Engineer: The target is the bacterial chemotaxis protein CheW.

Target sequence: MNSETISSHRNADLGLEDKAGKYLTFKMGKEEYGIEIMKVFEIIGLMEITPVPRTPKFIRGVINLRGKIIPVVDLRLKFELPRREDSERTCIIVVQIARAANYMTMGIIVDDVCEVIYISANQIEPTPSFGENVNTEFIKGVGQINQNVIMLLDIDKILTGGEVDLIEKTVN

Starting binder: SDEEIDEDLEESIERFKKSKITMLLVSAEDEERAERYVERVMERLKDVAEAKEIHPGPLIIDGELRYRYLIKFRRKR

Here is the predicted structure of the unmutated complex.
């Protein structure tokens, strides 16, 4: 018996039920990703981003959204994906990231938003590593929908504690 | 009133029109107001997009319930 067969049979037993739910899917490059719809606060077209000096390249800067200054992170750079030029389909997904006692709001630049879909536990495979350049800690699992592979992200874990602290200093 | 709702939505509508994105999310602290936001967004954008899906998703933010709707559009270009 190989590891793939064992993983398949144990999806429900490994607590993947917590990962079932509605996801907003989107593209970065050729790959499709998903985040829980409950983490999404707003979806907006790309707008002028004010650069902040002396920040890592994946921090594109800040936007002013109805008077609130929100940091914007380019996940394509964070994940070291092939660079794509911004287009009319480029989106900022405004998300809320859990902190110990609070939440942090930030924008995430993606190439295009795709679907809102329900993903059940039996459609989710546990993560083995997906690509060498992707930190697997922030991957909730891999969804298989309509012969497409969707990498399901845990938005709360995409940034390290140090990166979150840096971003907060940048905007606060 | 519908005039107040239109003012609240103006920035979001203009930003949507300046892009090719296909989704908008509206929210309010009151369910009836959130539903009116959906209706007004659909009306204000009817020349550029057709709503194809409407997804409710209430959420608690900072201890307060927010009524949210995500609207997926098909653009009419």
């Amino acid at each position: 018996m190989n590891s793939e067969t064992i993983s398949s049979h144990r999806n429900a037993d490994l607590g993947l039920e917590d990962k079932a739910g509605k996801y907003l899917t989107f593209k970065m490059g050729k790959e499709e990703y998903g985040i829980e719809i409950m983490k999404v606060f707003e979806i907006i077209g790309l707008m002028e981003i004010t650069p902040v000096p002396r920040t890592p390249k994946f921090i594109r800067g800040v936007i002013n959204l109805r008077g609130k200054i929100i940091p914007v992170v380019d996940l394509r750079l964070k994940f070291e994906l092939p660079r794509r030029e911004d287009s009319e389909r480029t989106c900022i997904i405004v998300v809320q990231i859990a902190r110990a006692a609070n939440y942090m709001t930030m924008g995430i630049i993606v190439d295009d938003v795709c679907e809102v879909i329900y993903i059940s536990a039996n459609q989710i495979e546990p993560t083995p590593s997906f690509g060498e350049n992707v930190n697997t800690e922030f991957i909730k699992g891999v969804g298989q929908i309509n012969q497409n592979v969707i990498m399901l992200l845990d938005i709360d874990k995409i940034l390290t504690g140090g990166e979150v602290d840096l971003i907060e200093k940048t905007v606060n | 009133s519908d005039e107040e709702i239109d003012e609240d939505l103006e920035e979001s509508i203009e930003r949507f029109k300046k892009s090719k994105i296909t989704m908008l999310l509206v929210s309010a602290e009151d369910e009836e107001r959130a539903e009116r936001y959906v209706e007004r967004v659909m009306e204000r954008l009817k020349d550029v997009a057709e709503a194809k899906e409407i997804h409710p998703g209430p959420l608690i933010i900072d201890g307060e319930l927010r009524y949210r709707y995500l609207i997926k559009f098909r653009r009419k270009r």

Analyst: All structures here are model-generated, and the binding effects are predicted from them rather than measured.

Engineer: What does T22->V + L25->K do to the binder?

Analyst: It is predicted to be strongly deleterious. Binder loop residue T22 only grazes target V113, while strand residue L25 rests against target V40 and E42. The mutant has no reliable pose. Burying a lysine could be costly, but the edits can't be separated.

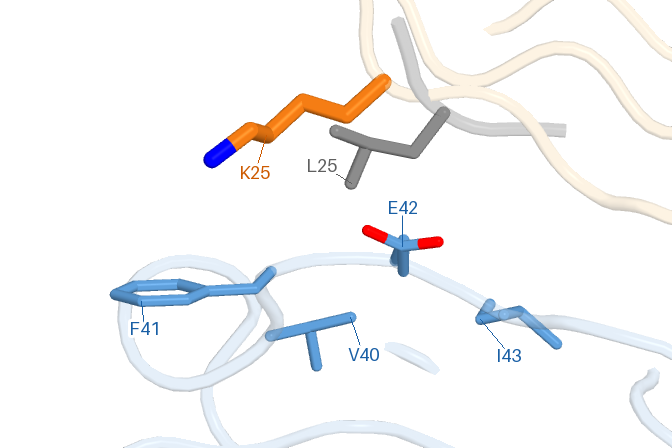
L25->K near target V40, F41, E42 and I43, with the old side chain gray, the new one orange and target residues blue. Throughout, dashed lines are the polar contacts of just the one model drawn; only those that persist from model to model count as bonds in the text.

Engineer: And K20->L + T22->Y, both in that loop?

Analyst: This mutant is predicted to bind more weakly. Binder K20 originally lies against target E88, and their backbones share a hydrogen bond. The model can't place the mutant confidently, so the fate of that contact is unknown.

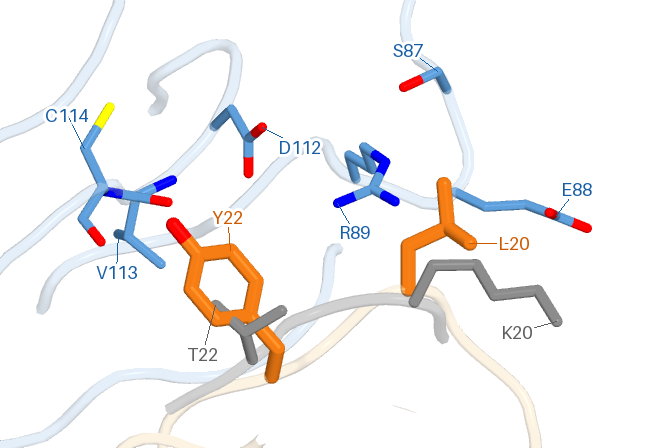
K20->L + T22->Y laid onto the earlier design's pose, near target E88, R89, V113 and C114.

Engineer: What about I61->V?

Analyst: Predicted affinity is higher, and this becomes the reference. On the binder's third strand, both isoleucine and the smaller valine pack against target F41. The contacts don't explain the gain.

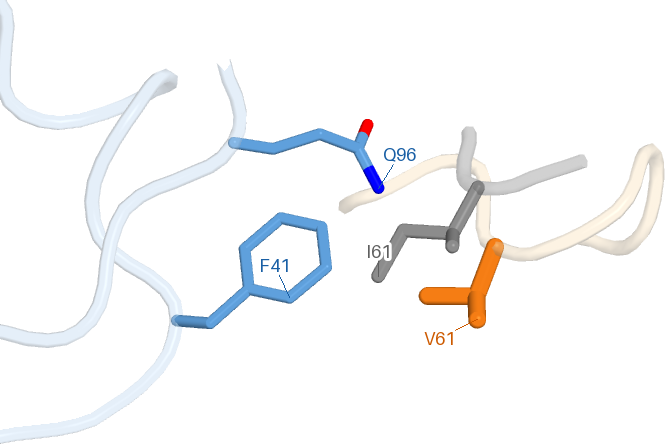
I61->V beside target F41 and Q96.

Engineer: How does G57->Y fare?

Analyst: It is predicted to bind much more tightly, and we carry it forward. The glycine, on the binder's second strand, has no lasting target contact. Tyrosine lies against target I37 and M38 and hydrogen-bonds to the V40 backbone. Its ring probably covers exposed hydrophobic surface while its hydroxyl finds a polar partner. Binder R68 also shifts a hydrogen bond from the target's I37 backbone to that of F41.

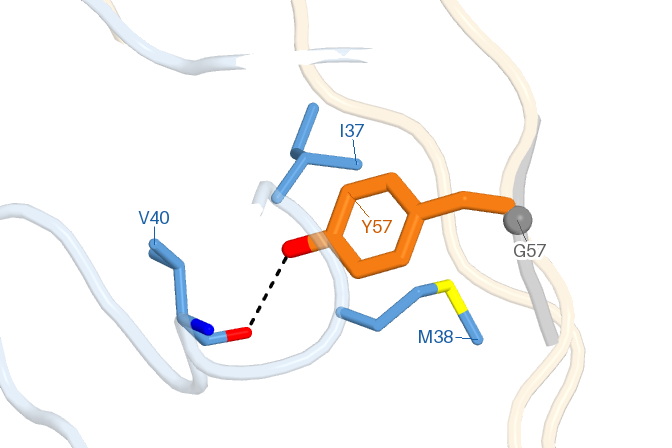
G57->Y with target I37, M38 and V40.

Engineer: What happens with M23->R + D62->N?

Analyst: Predicted affinity is far lower. M23, on the binder's first strand, nestles among target L24, I43, V113, E115 and V116. Arginine gains a salt bridge to E115 and a hydrogen bond to the C114 backbone, but loses most of that packing. Binder Y57 also loses its hydrogen bond, while loop residue N62 merely brushes target Y103. Lost hydrophobic burial is a plausible cause, though this pair doesn't isolate it.

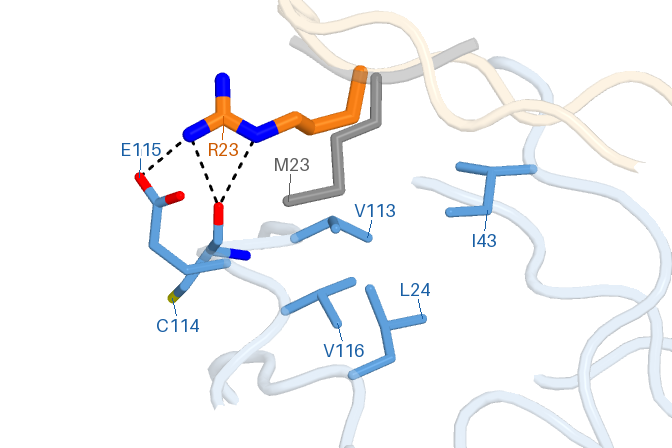
M23->R among target L24, I43, V113, E115 and V116.

Engineer: And R15->N + T22->Y?

Analyst: By the model, it is less likely to bind. On the binder's first helix, N15 keeps arginine's contact with target M47 and adds a hydrogen bond to the L46 backbone. Y22 bonds to the backbone of target V113 and C114. However, binder M23 loses target L24 and V116, and binder H55 loses V116. The new bonds may not repay that packing.

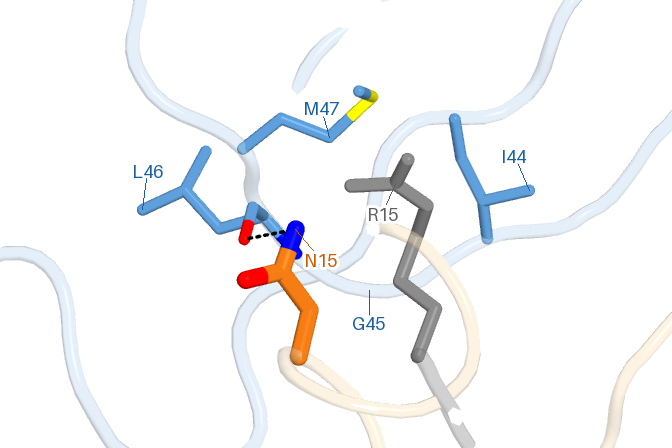
R15->N near target I44, G45, L46 and M47.

Engineer: What does M23->E do alone?

Analyst: It is predicted to be highly deleterious, and no dependable pose emerges. Glutamate would put a charge into methionine's largely hydrophobic site, near the negative target E115. With the arginine mutant, this suggests the site suits a nonpolar side chain.

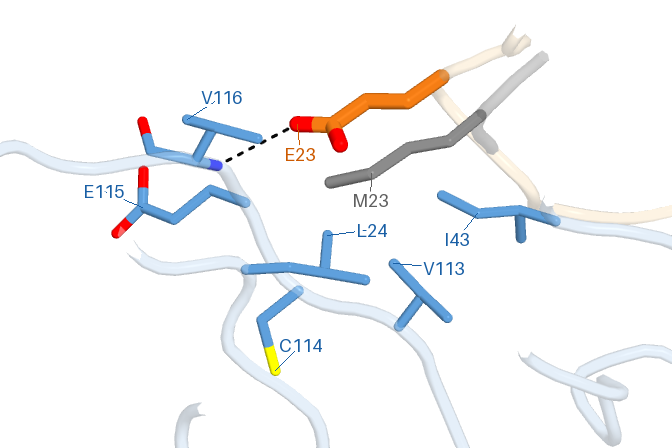
M23->E with target L24, I43, V113, E115 and V116.

Engineer: How about R15->Y + K20->L?

Analyst: The pair is predicted to bind far more weakly. In the reference, binder R15 touches target M47 and K20 pairs with target E88. The mutant's placement is too uncertain to show what replaces those contacts or which edit matters more.

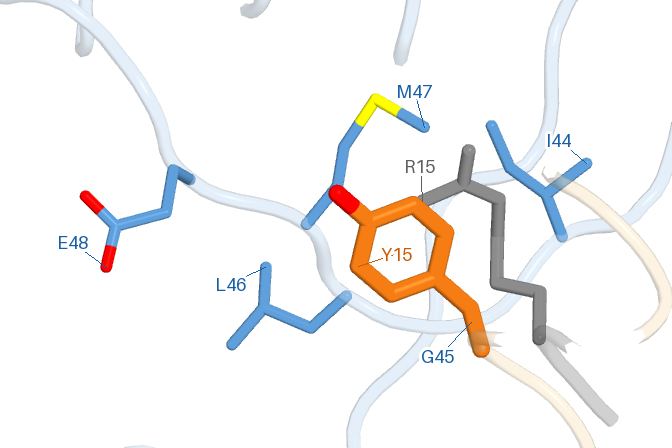
R15->Y near target I44, G45, L46, M47 and E48.

Engineer: What comes of E11->Y?

Analyst: It is predicted to be neutral, so the reference stays. The glutamate, on the binder's first helix, skims target L65 and R66. Tyrosine packs against both and reaches M47, yet this extra contact brings no evident benefit.

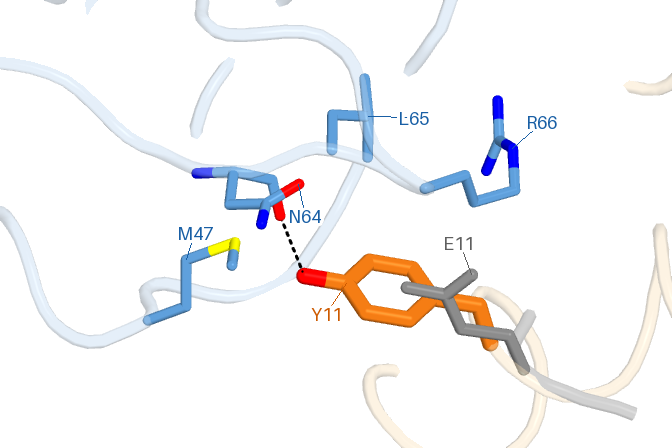
E11->Y beside target M47, L65 and R66.

Engineer: And K20->H?

Analyst: Predicted affinity drops sharply. Histidine still touches and hydrogen-bonds to target E88, but the backbone-to-backbone bond disappears. Binder I21 also loses target R89, and binder R15 loses M47. Lysine may support a loop shape that lets the backbones pair, and its charge may suit the acidic E88.

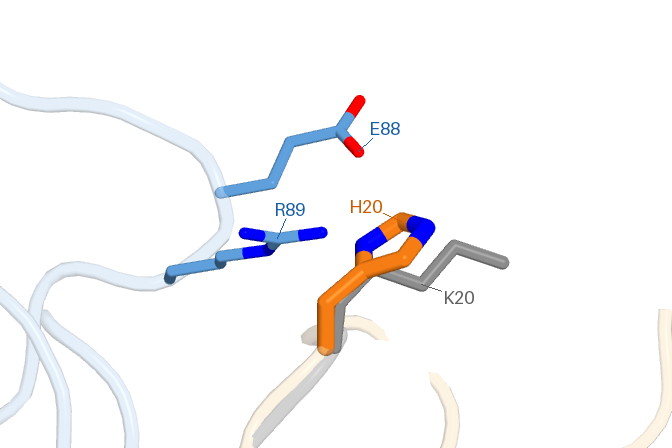
K20->H with target E88 and R89.

Engineer: What about T22->G + H55->F?

Analyst: The model makes this one less likely to bind. Binder G22, like threonine, hardly reaches target V113. On the second strand, F55 packs against target V116 as histidine does, but binder M23 loses V116. Glycine might loosen the loop leading into M23, though either edit could be responsible.

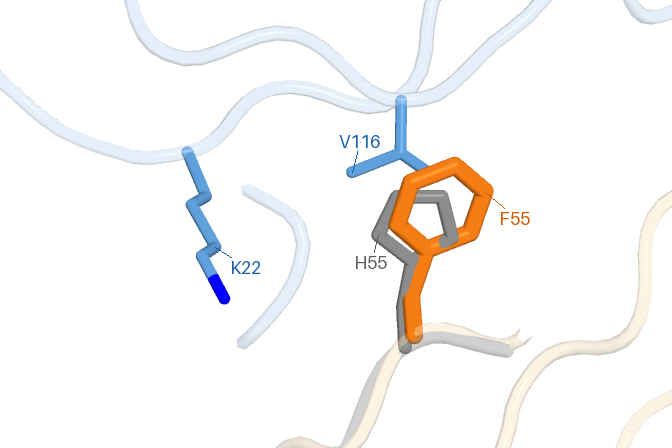
H55->F beside target K22 and V116.

Engineer: How does K20->I + D62->E come out?

Analyst: Much weaker binding is predicted. Binder I20 lies against target E88 and R89 without the backbone pairing, while E62 only grazes target Y103. Binder I21, L59 and L70 lose target R89, F41 and I43, respectively. The loop changes resemble those with histidine, so position 20 is the likelier cause.

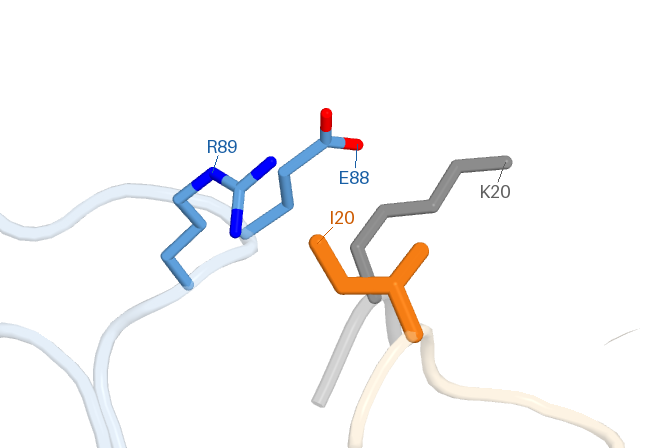
K20->I with target E88 and R89.

Engineer: What is the effect of S12->D + L25->I?

Analyst: It is predicted to be beneficial, making this the reference. On the binder's first helix, serine scarcely touches target E42. Aspartate forms a salt bridge with target R66, despite sitting near the like-charged E42. Binder I25 keeps leucine's contacts with target F41 and E42 and adds I43, which binder L70 loses. The salt bridge, isoleucine's good fit to a strand, or both could be helping.

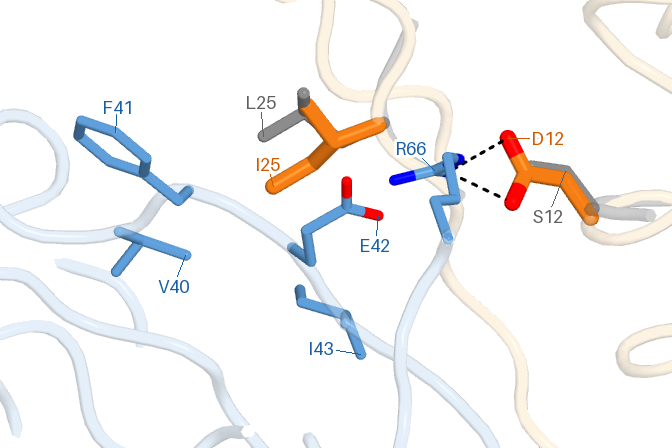
S12->D + L25->I with target F41, E42, I43 and R66.

Engineer: And E10->R + L59->G?

Analyst: This mutant is predicted to bind more tightly and replaces the reference. Neither residue at binder helix position 10 holds a target contact. On the third strand, L59 packs against target M38 and F41, whereas glycine just brushes M38. Binder R68 also loses F41. These losses don't account for the improvement, and neither edit can be credited alone.

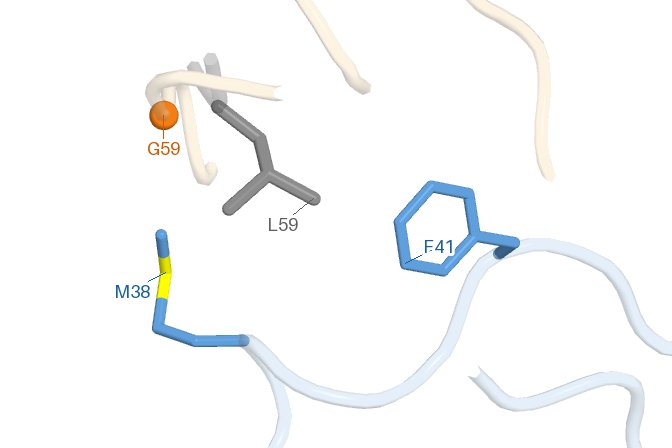
L59->G near target M38 and F41.

Engineer: What does R15->Y + K72->I give?

Analyst: Its predicted affinity is lower. Binder Y15 packs against target M47, removing arginine's like charge near target R66. On the fourth strand, K72 has a salt bridge to target E115 and a hydrogen bond to the C114 backbone, and isoleucine trades these for contact with V116. Binder H55 gains a hydrogen bond to target K22. Losing lysine's polar partners may outweigh the gains, but the tyrosine could also contribute.

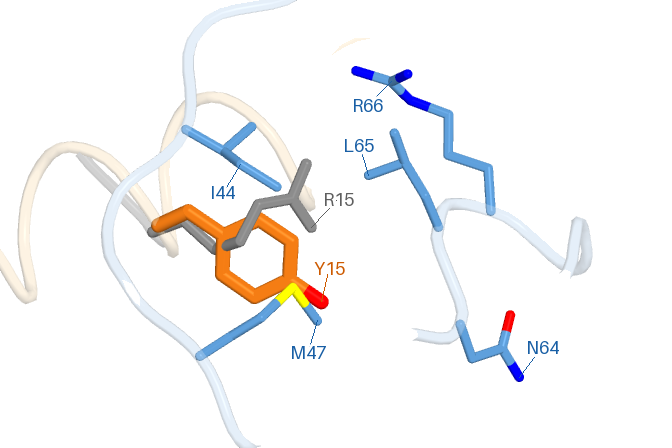
R15->Y near target I44, M47, L65 and R66.

Engineer: And L70->E?

Analyst: A large loss of affinity is predicted. On the binder's fourth strand, glutamate touches target V116 as leucine does. Binder H55 loses V116, while M23 regains it and I25 picks up target V40. The likely cost is burying a charge against hydrophobic surface.

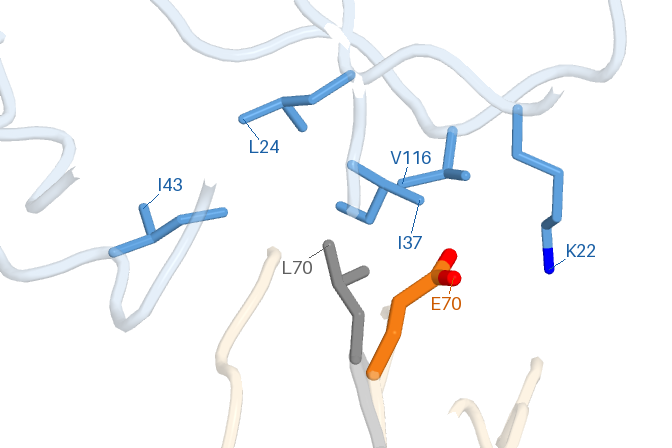
L70->E among target K22, L24, I37, I43 and V116.

Engineer: Which design is best overall?

Analyst: The one carrying E10->R + S12->D + L25->I + G57->Y + L59->G + I61->V. It is predicted to bind much more tightly than the start, with a confidently modelled interface.

Final binder: SDEEIDEDLREDIERFKKSKITMLIVSAEDEERAERYVERVMERLKDVAEAKEIHPYPGIVDGELRYRYLIKFRRKR

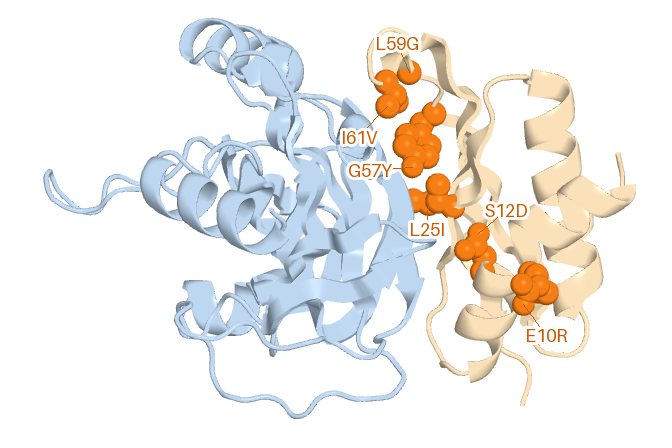
The final complex, with the target pale blue, the binder pale orange and side chains that differ from the start as orange spheres.

Engineer: What does this target want from a binder?

Analyst: The predictions favor nonpolar side chains against CheW's strands: binder I21 on target I44, G45 and C91, M23 on L24, I43 and V113, I25 on F41 and I43, V61 on F41, and L70 on V116. Tyrosine at binder position 57, covering target I37 and M38 and bonding to the V40 backbone, gives the largest predicted gain.

Around this core, they favor binder K20 pairing its backbone with target E88, R68 bonding to the V40 backbone, and salt bridges from K72 to target E115 and D12 to target R66. Support for those last three is less direct, since none is edited alone.

They argue against replacing binder K20 or putting charge at 23, 70 and possibly 25. Added contacts are no guarantee either: tyrosine at binder position 11 touches more of the target without raising predicted affinity.